A tyrosine on a strand, with a methionine and a valine nearby, gave the binding site a hydrophobic patch amid otherwise largely polar and acidic residues. The target was a C-type lysozyme inhibitor domain-containing protein from Vibrionaceae, possibly just one domain of it, and the binder was a nanobody. All structures and binding outcomes here were computed, and none was measured.

Target sequence: MKRLLGVTMSASLLAACASPLPHQYACEDGQVFGAMVMSDYALIHVNDAEYELPRIRSASGAQYELEDGSVGLYTKGDDAMLVVGDLSFRECTLSR

Starting nanobody: ELQLVESGGGLVQAGGSLTVSCAASGFTVSSRSTGWSRQAPGKERELVAGISSSGSTRYADTVKGRFTISRDNAKNTLYLQMNSLKPEDTAMYYCARALGRGFRLGTVDYWGQGTQVTVSG

Predicted structure:
């Protein structure tokens, strides 16, 4: 990512290329992460890392997960949980 | 109301067998990844067995070949059959529900209260 990365600066037509993703979630213990949630994938920005997560089949809500399960975003309405390796971001709510 | 209620724990002799059950309410047990973990005194909670919504199963190496996870969708109930029990299997056994396509402790979003299994030598 950079990608696309990432990048802090100035590229006019993609002025958002280094910008935060359009949605922010606030979680317990003051944790936050950014996301762009689409119908078939989600982008995650957390702790200066970025992930692209394909959508997986779920009975309720929208869930997104890497093939190996190492990173996952699990949403229902404005609520979410994010897992990145051994880190769990729980009780997350979409900020308006 | 969402509930997971474990039952069937107790005292059993080493080498014996025991089945623990988990009655689910508030959701359909086959719609989620579900499973069992256990916690022995002074140890961290560890995964024992999981079953995905599609029916794929996984087991901790320490119980593989001895324990079997299953579910009865008509009763909305999850089971753990434990054979060839050892004193080191002594623990509080917890039923759990998880997000994602496989049962993982990091994605558990609801825990039962647990049922004690004690294996005496």
């Amino acid at each position: 990512m950079k990608r696309l990365l990432g990048v802090t600066m100035s590229a006019s037509l993609l002025a958002a290329c280094a910008s935060p993703l359009p949605h922010q979630y606030a979680c317990e213990d003051g944790q936050v992460f950014g996301a762009m949630v689409m119908s078939d994938y989600a982008l995650i920005h957390v702790n200066d890392a970025e992930y692209e997560l394909p959508r997986i089949r779920s009975a309720s809500g929208a869930q997104y997960e890497l093939e190996d399960g190492s990173v996952g975003l699990y949403t229902k309405g404005d609520d979410a949980m994010l897992v990145v390796g051994d880190l769990s971001f729980r009780e997350c709510t979409l900020s308006r | 109301e969402l509930q997971l209620v474990e039952s069937g724990g107790g005292l059993v002799q080493a080498g014996g067998s025991l089945t623990v059950s988990c009655a689910a309410s508030g959701f359909t047990v086959s719609s989620r990844s579900t499973g069992w973990s256990r916690q022995a005194p002074g140890k961290e909670r560890e995964l024992v067995a999981g079953i995905s919504s599609s029916g794929s199963t996984r087991y901790a190496d320490t119980v593989k070949g001895r324990f079997t996870i299953s579910r009865d969708n008509a009763k909305n109930t999850l089971y753990l059959q434990m054979n060839s029990l050892k004193p080191e299997d002594t623990a509080m056994y917890y039923c759990a529900r998880a997000l994602g396509r496989g049962f993982r402790l990091g994605t558990v979003d609801y825990w039962g209260q647990g049922t004690q299994v004690t294996v005496s030598g």

Numbering ran sequentially along each chain, without an antibody scheme. The starting nanobody engaged the target through CDR3. Its L99 and T107 covered the patch formed by target Y74, M81 and V83, R101 paired with target E65 and E67, and R104 met target G69. Backbone hydrogen bonds joined G100 to target Q63, G106 to S88 and R90, and V108 to R90. Each trial mutated the best design so far, the incumbent, and was compared with it.

In trial 1, L99E ranked lower. The leucine had rested against target Y74 and M81, whereas the glutamate variant could not be placed reliably. A charge was probably unwelcome on that hydrophobic surface.

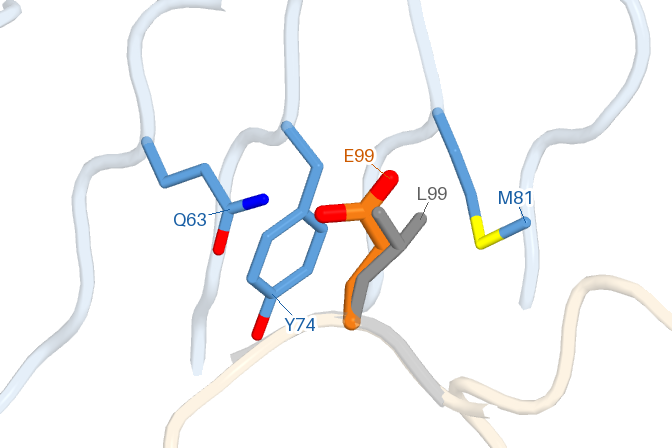
L99E overlaid on the earlier pose, with the old side chain gray, the new one orange, and target Q63, Y74 and M81 blue. Throughout, dashed lines are the polar contacts of just the one model drawn; the text follows the consensus of the predictions, so the two can differ.

With G106P in trial 2, the modelled interface improved, and the variant became the incumbent. Proline kept the backbone hydrogen bonds to target S88 and R90 and added packing against V83 and D86, while binder R104 gained a hydrogen bond to the target G85 backbone. The ring may have both filled space and stiffened the loop.

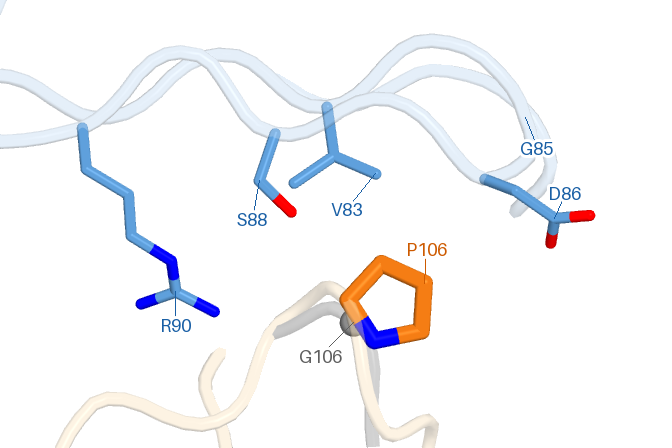
G106P beside target V83, D86, S88 and R90.

Trial 3, G102Y, ranked far higher and was carried forward. Glycine had made no lasting contact at this CDR3 position. Tyrosine lay against target D68 and G69 and hydrogen-bonded to the E67 backbone, suggesting that a broad ring with a polar tip suited this loop.

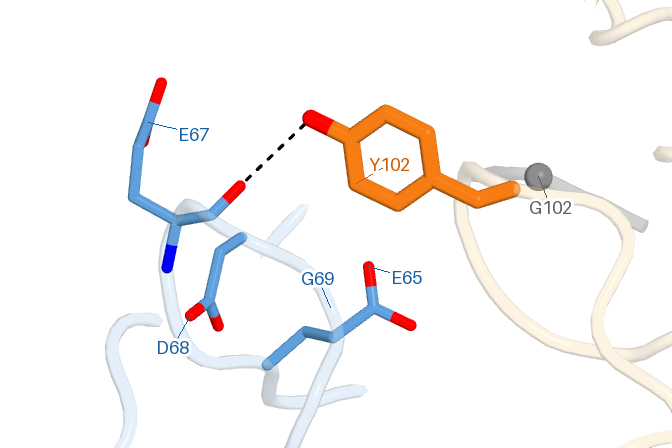
G102Y with target E65, E67, D68 and G69.

R104G, in trial 4, was expected to reduce affinity greatly. Arginine had hydrogen-bonded to the backbone at target G69 and G85, and glycine made no persistent contact. The mutation apparently removed a bridge between target loops.

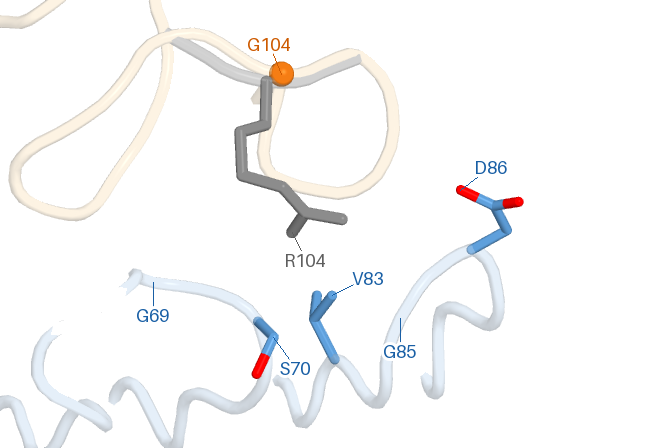
R104G near target G69, S70, G85 and D86.

Trial 5 tested R104Y, which ranked far lower. Tyrosine retained the hydrogen bond to target G85 but lost the one to G69. A rigid ring with a single hydroxyl seemed unable to span the loops as arginine had.

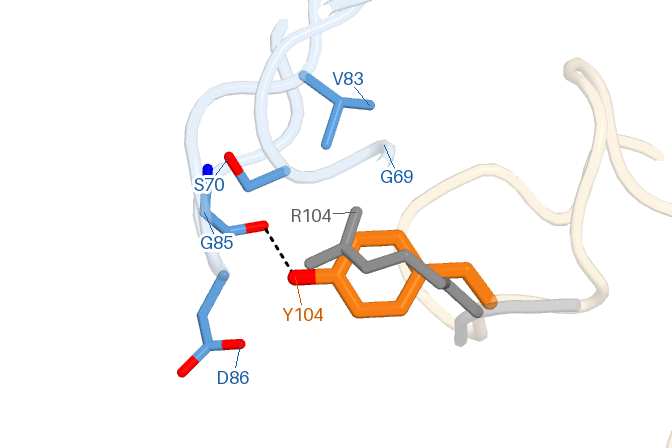
R104Y near target G69, S70, G85 and D86.

The P106A mutation in trial 6 made the modelled interface deteriorate. Alanine preserved the backbone bonds to target S88 and R90 and the contact with D86, but no longer met V83. Lost packing or a looser backbone could have been responsible.

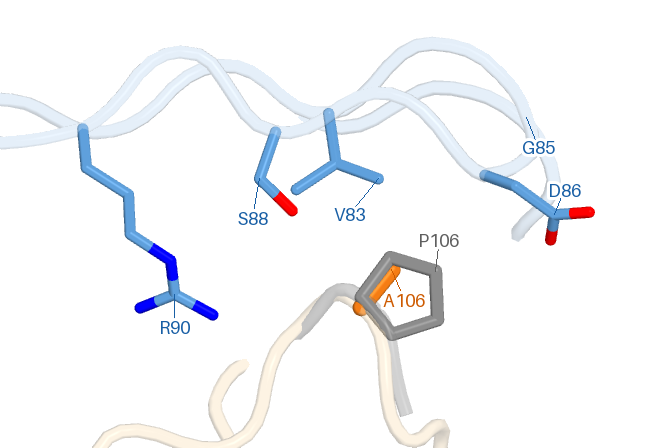
P106A alongside target V83, D86, S88 and R90.

In trial 7, R104Q ranked lower. Glutamine held the hydrogen bond to the target G69 backbone and gave up G85. The penalty was milder than with glycine or tyrosine, perhaps because a flexible polar side chain partly imitated arginine.

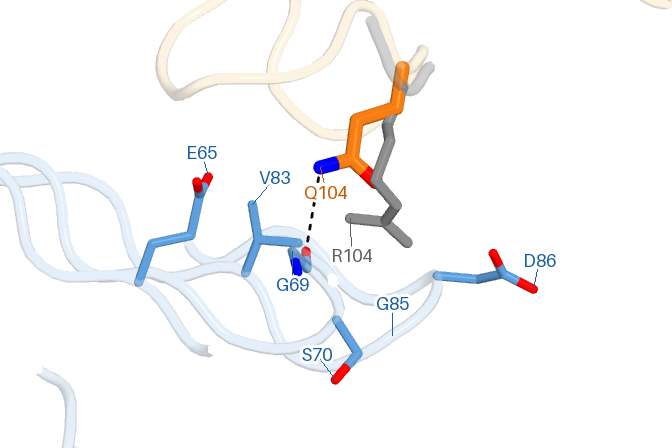
R104Q with target E65, G69, G85 and D86.

P106S, in trial 8, ranked far lower. Serine kept the backbone bonds and the contact with target V83 but lost D86, while binder R101 gained packing against target E67. These small shifts did not explain so large a drop, though losing proline's rigid, nonpolar ring may have contributed.

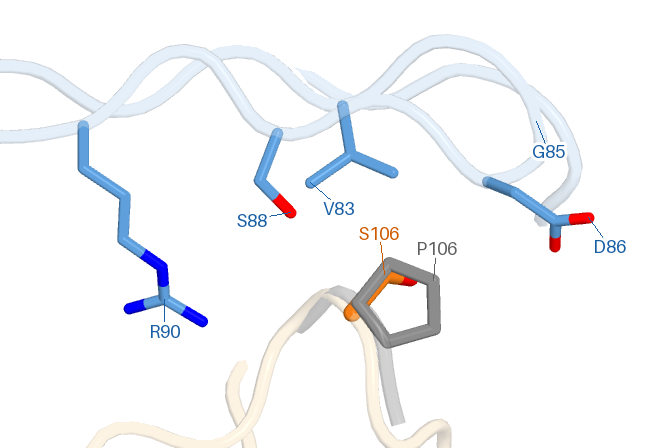
P106S alongside target V83, D86, S88 and R90.

Trial 9 introduced R101H, and the modelled interface deteriorated sharply. Arginine had lain against target I56, formed salt bridges with E65 and E67, and hydrogen-bonded to the L66 backbone. Histidine kept only the bond from its own backbone to E65. Shorter and mostly neutral, it presumably lacked both the reach and the charge for this acidic spot.

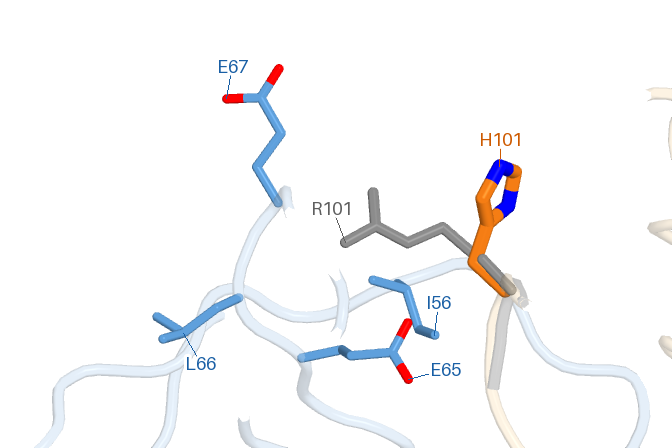
R101H among target I56, E65, L66 and E67.

For R101E in trial 10, a large reduction in affinity was predicted. Only the backbone bond to target E65 survived at this position, and binder Y102 also lost its hydrogen bond to target E67 and its packing against G69. Repulsion between glutamates may have unsettled the neighbouring stretch of CDR3.

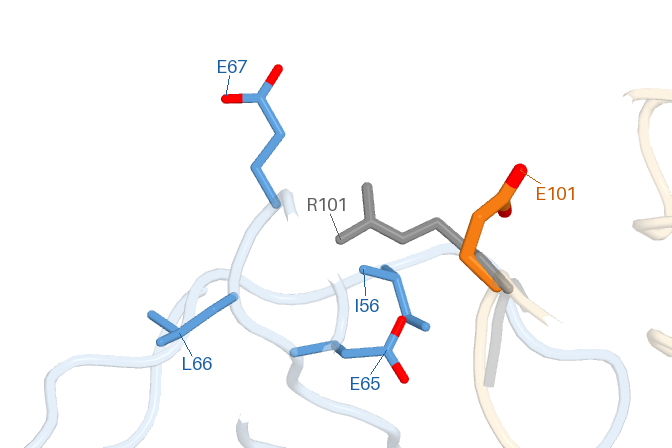
R101E among target I56, E65, L66 and E67.

Trial 11, R104N, ranked far lower. Asparagine merely grazed target G69, making neither of arginine's hydrogen bonds. The backbone bonds from binder P106 to target S88 and from binder V108 to target R90 also disappeared. Asparagine was probably too short to anchor the loop even as well as glutamine had.

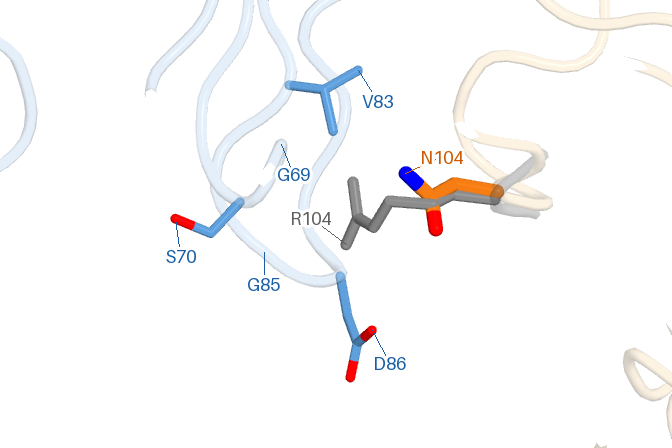
R104N near target G69, S70, G85 and D86.

With R101F in trial 12, the design ranked far lower. No dependable pose emerged, so the new contacts were unknown. Chemically, phenylalanine could not replace arginine's salt bridges to target E65 and E67.

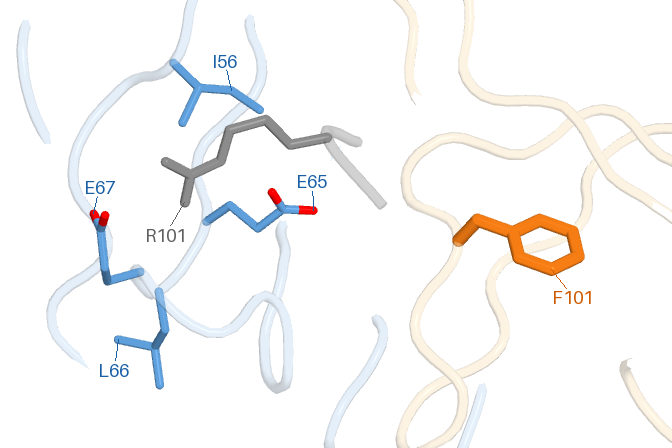
R101F overlaid on the earlier pose, with target I56, E65, L66 and E67.

R101L, in trial 13, was expected to reduce affinity substantially. Leucine retained the packing against target I56 and the backbone bond to E65, but lost the salt bridges and the bond to L66. Hydrophobic contact alone appeared insufficient here.

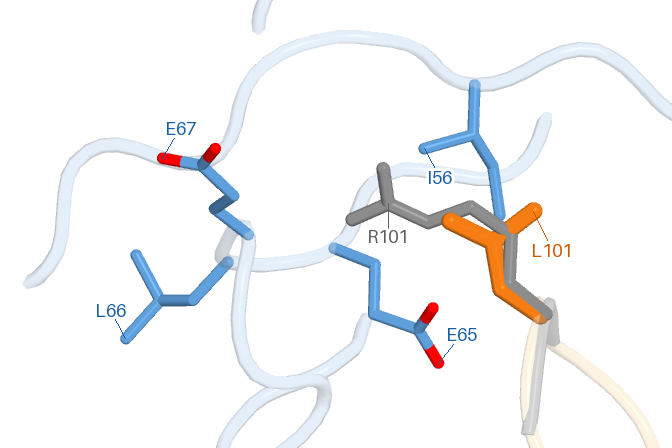
R101L beside target I56, E65, L66 and E67.

In trial 14, R101Q ranked lower, though by less than the earlier replacements at this position. Glutamine packed against target I56 and E65 and hydrogen-bonded to E65 and the L66 backbone. It reproduced much of arginine's arrangement without the salt bridges, which suggested that both hydrogen bonding and charge mattered.

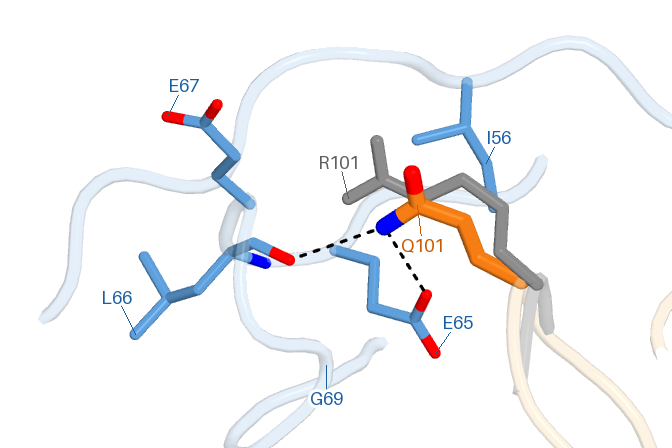
R101Q with target I56, E65, L66, E67 and G69.

Trial 15 placed R32Y in CDR1, and the variant ranked higher and became the incumbent. Arginine had had no stable contact with the target, and tyrosine only brushed target S60. So faint a contact left the gain largely unexplained.

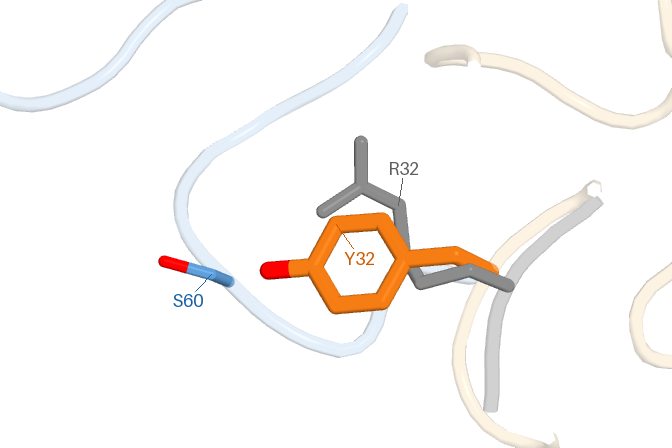
R32Y next to target S60.

Trial 16 applied R101F to the new incumbent, and the modelled interface deteriorated severely. This time the variant could be placed, and phenylalanine retained just the backbone bond to target E65. Binder Y102 also lost its hydrogen bond to target E67, hinting that the disturbance spread along the loop.

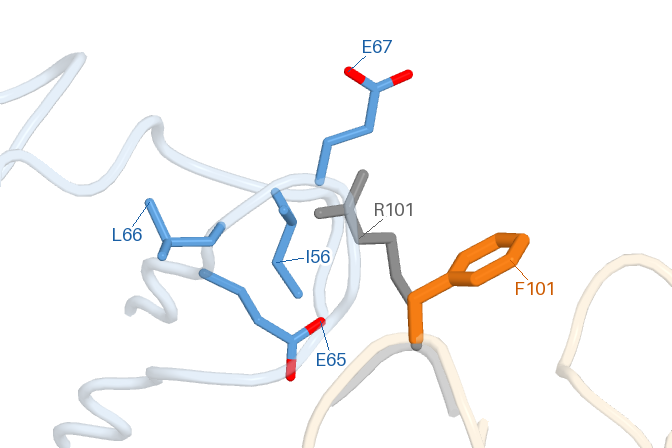
R101F among target I56, E65, L66 and E67.

G100L, in trial 17, ranked lower. Leucine packed against target Q63, G72, Y74, M81 and V83, and backbone bonding to Q63 passed from position 100 to binder L99 and R101. Binder T107, however, lost contact with target Y74. The added bulk may have crowded an already occupied patch, costing more than the new contacts returned.

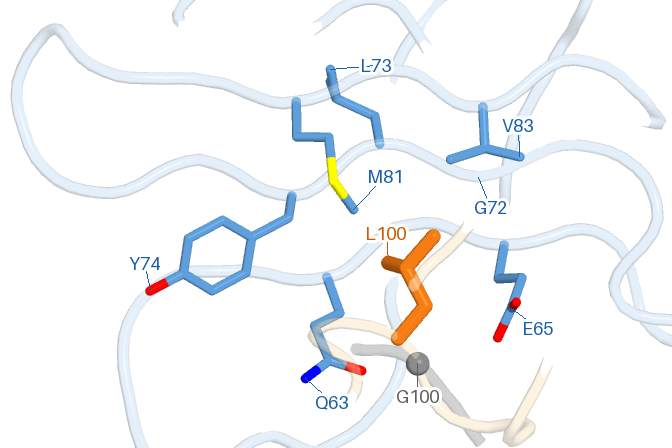
G100L with target Q63, G72, Y74, M81 and V83.

In trial 18, L99P left the ranking essentially unchanged, and the incumbent kept its leucine. Proline rested against target Y74 and M81 just as leucine had, consistent with a position that accepted more than one nonpolar shape.

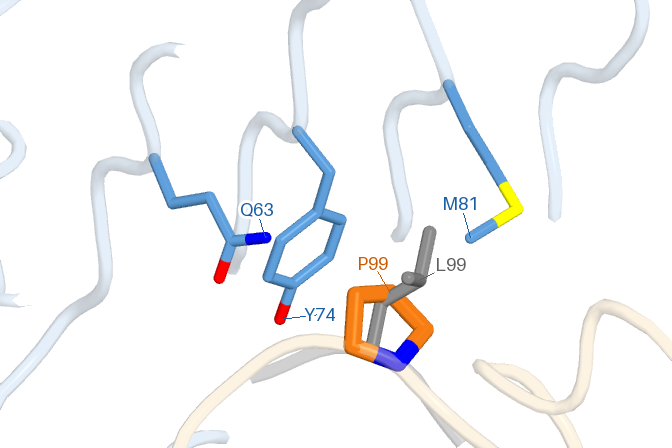
L99P beside target Q63, Y74 and M81.

Trial 19, V29I, ranked about level with the incumbent and was not kept. Neither side chain at this CDR1 position made sustained contact with the target, so the extra carbon probably had little bearing on the interface.

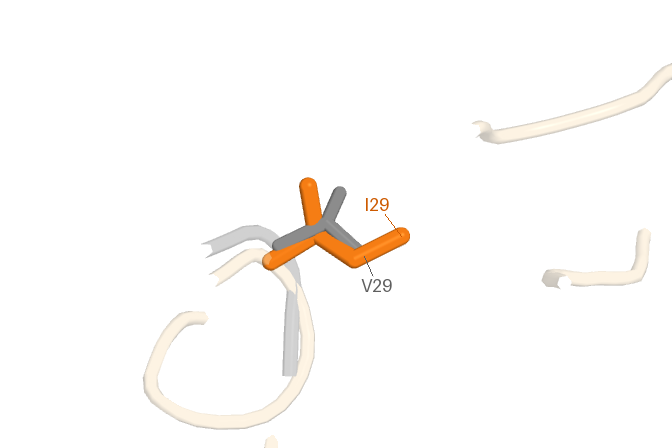
V29I, with no target residue close enough to be drawn.

The best design overall was that of trial 15, which combined R32Y, G102Y and G106P. It ranked far higher than the start, and its interface was predicted with confidence.

Final nanobody: ELQLVESGGGLVQAGGSLTVSCAASGFTVSSYSTGWSRQAPGKERELVAGISSSGSTRYADTVKGRFTISRDNAKNTLYLQMNSLKPEDTAMYYCARALGRYFRLPTVDYWGQGTQVTVSG

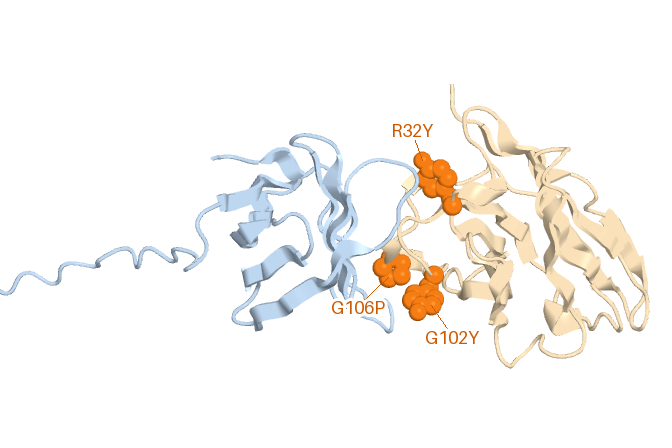
The final complex, with the target pale blue, the binder pale orange, and the side chains that differ from the start as orange spheres.

The predictions favored a binder whose CDR3 carried the interface, with arginine at both 101 and 104. R101 supplied positive charge for target E65 and E67 along with packing against I56, and R104 supplied long-reaching hydrogen bonds to the backbone at target G69 and G85. Glutamine was the least damaging substitute tried at either position, but still ranked lower. Tyrosine was strongly preferred to glycine at 102, against the target loop from E67 to G69. Proline was preferred at 106, where in the final model it lay against target D86 and kept the backbone bonds to S88 and R90, with binder V108 also bonding to R90. Outside CDR3, tyrosine was favored at 32 for reasons the contacts did not reveal.

Over the target's hydrophobic patch, the predictions favored a nonpolar leucine or proline at 99 and a small glycine at 100, alongside the unvaried T107 on target Y74 and V83. The changes to avoid were negative charge at 99 or 101, leucine's bulk at 100, glycine, alanine or serine at 106, and any of the tested replacements for R101 or R104.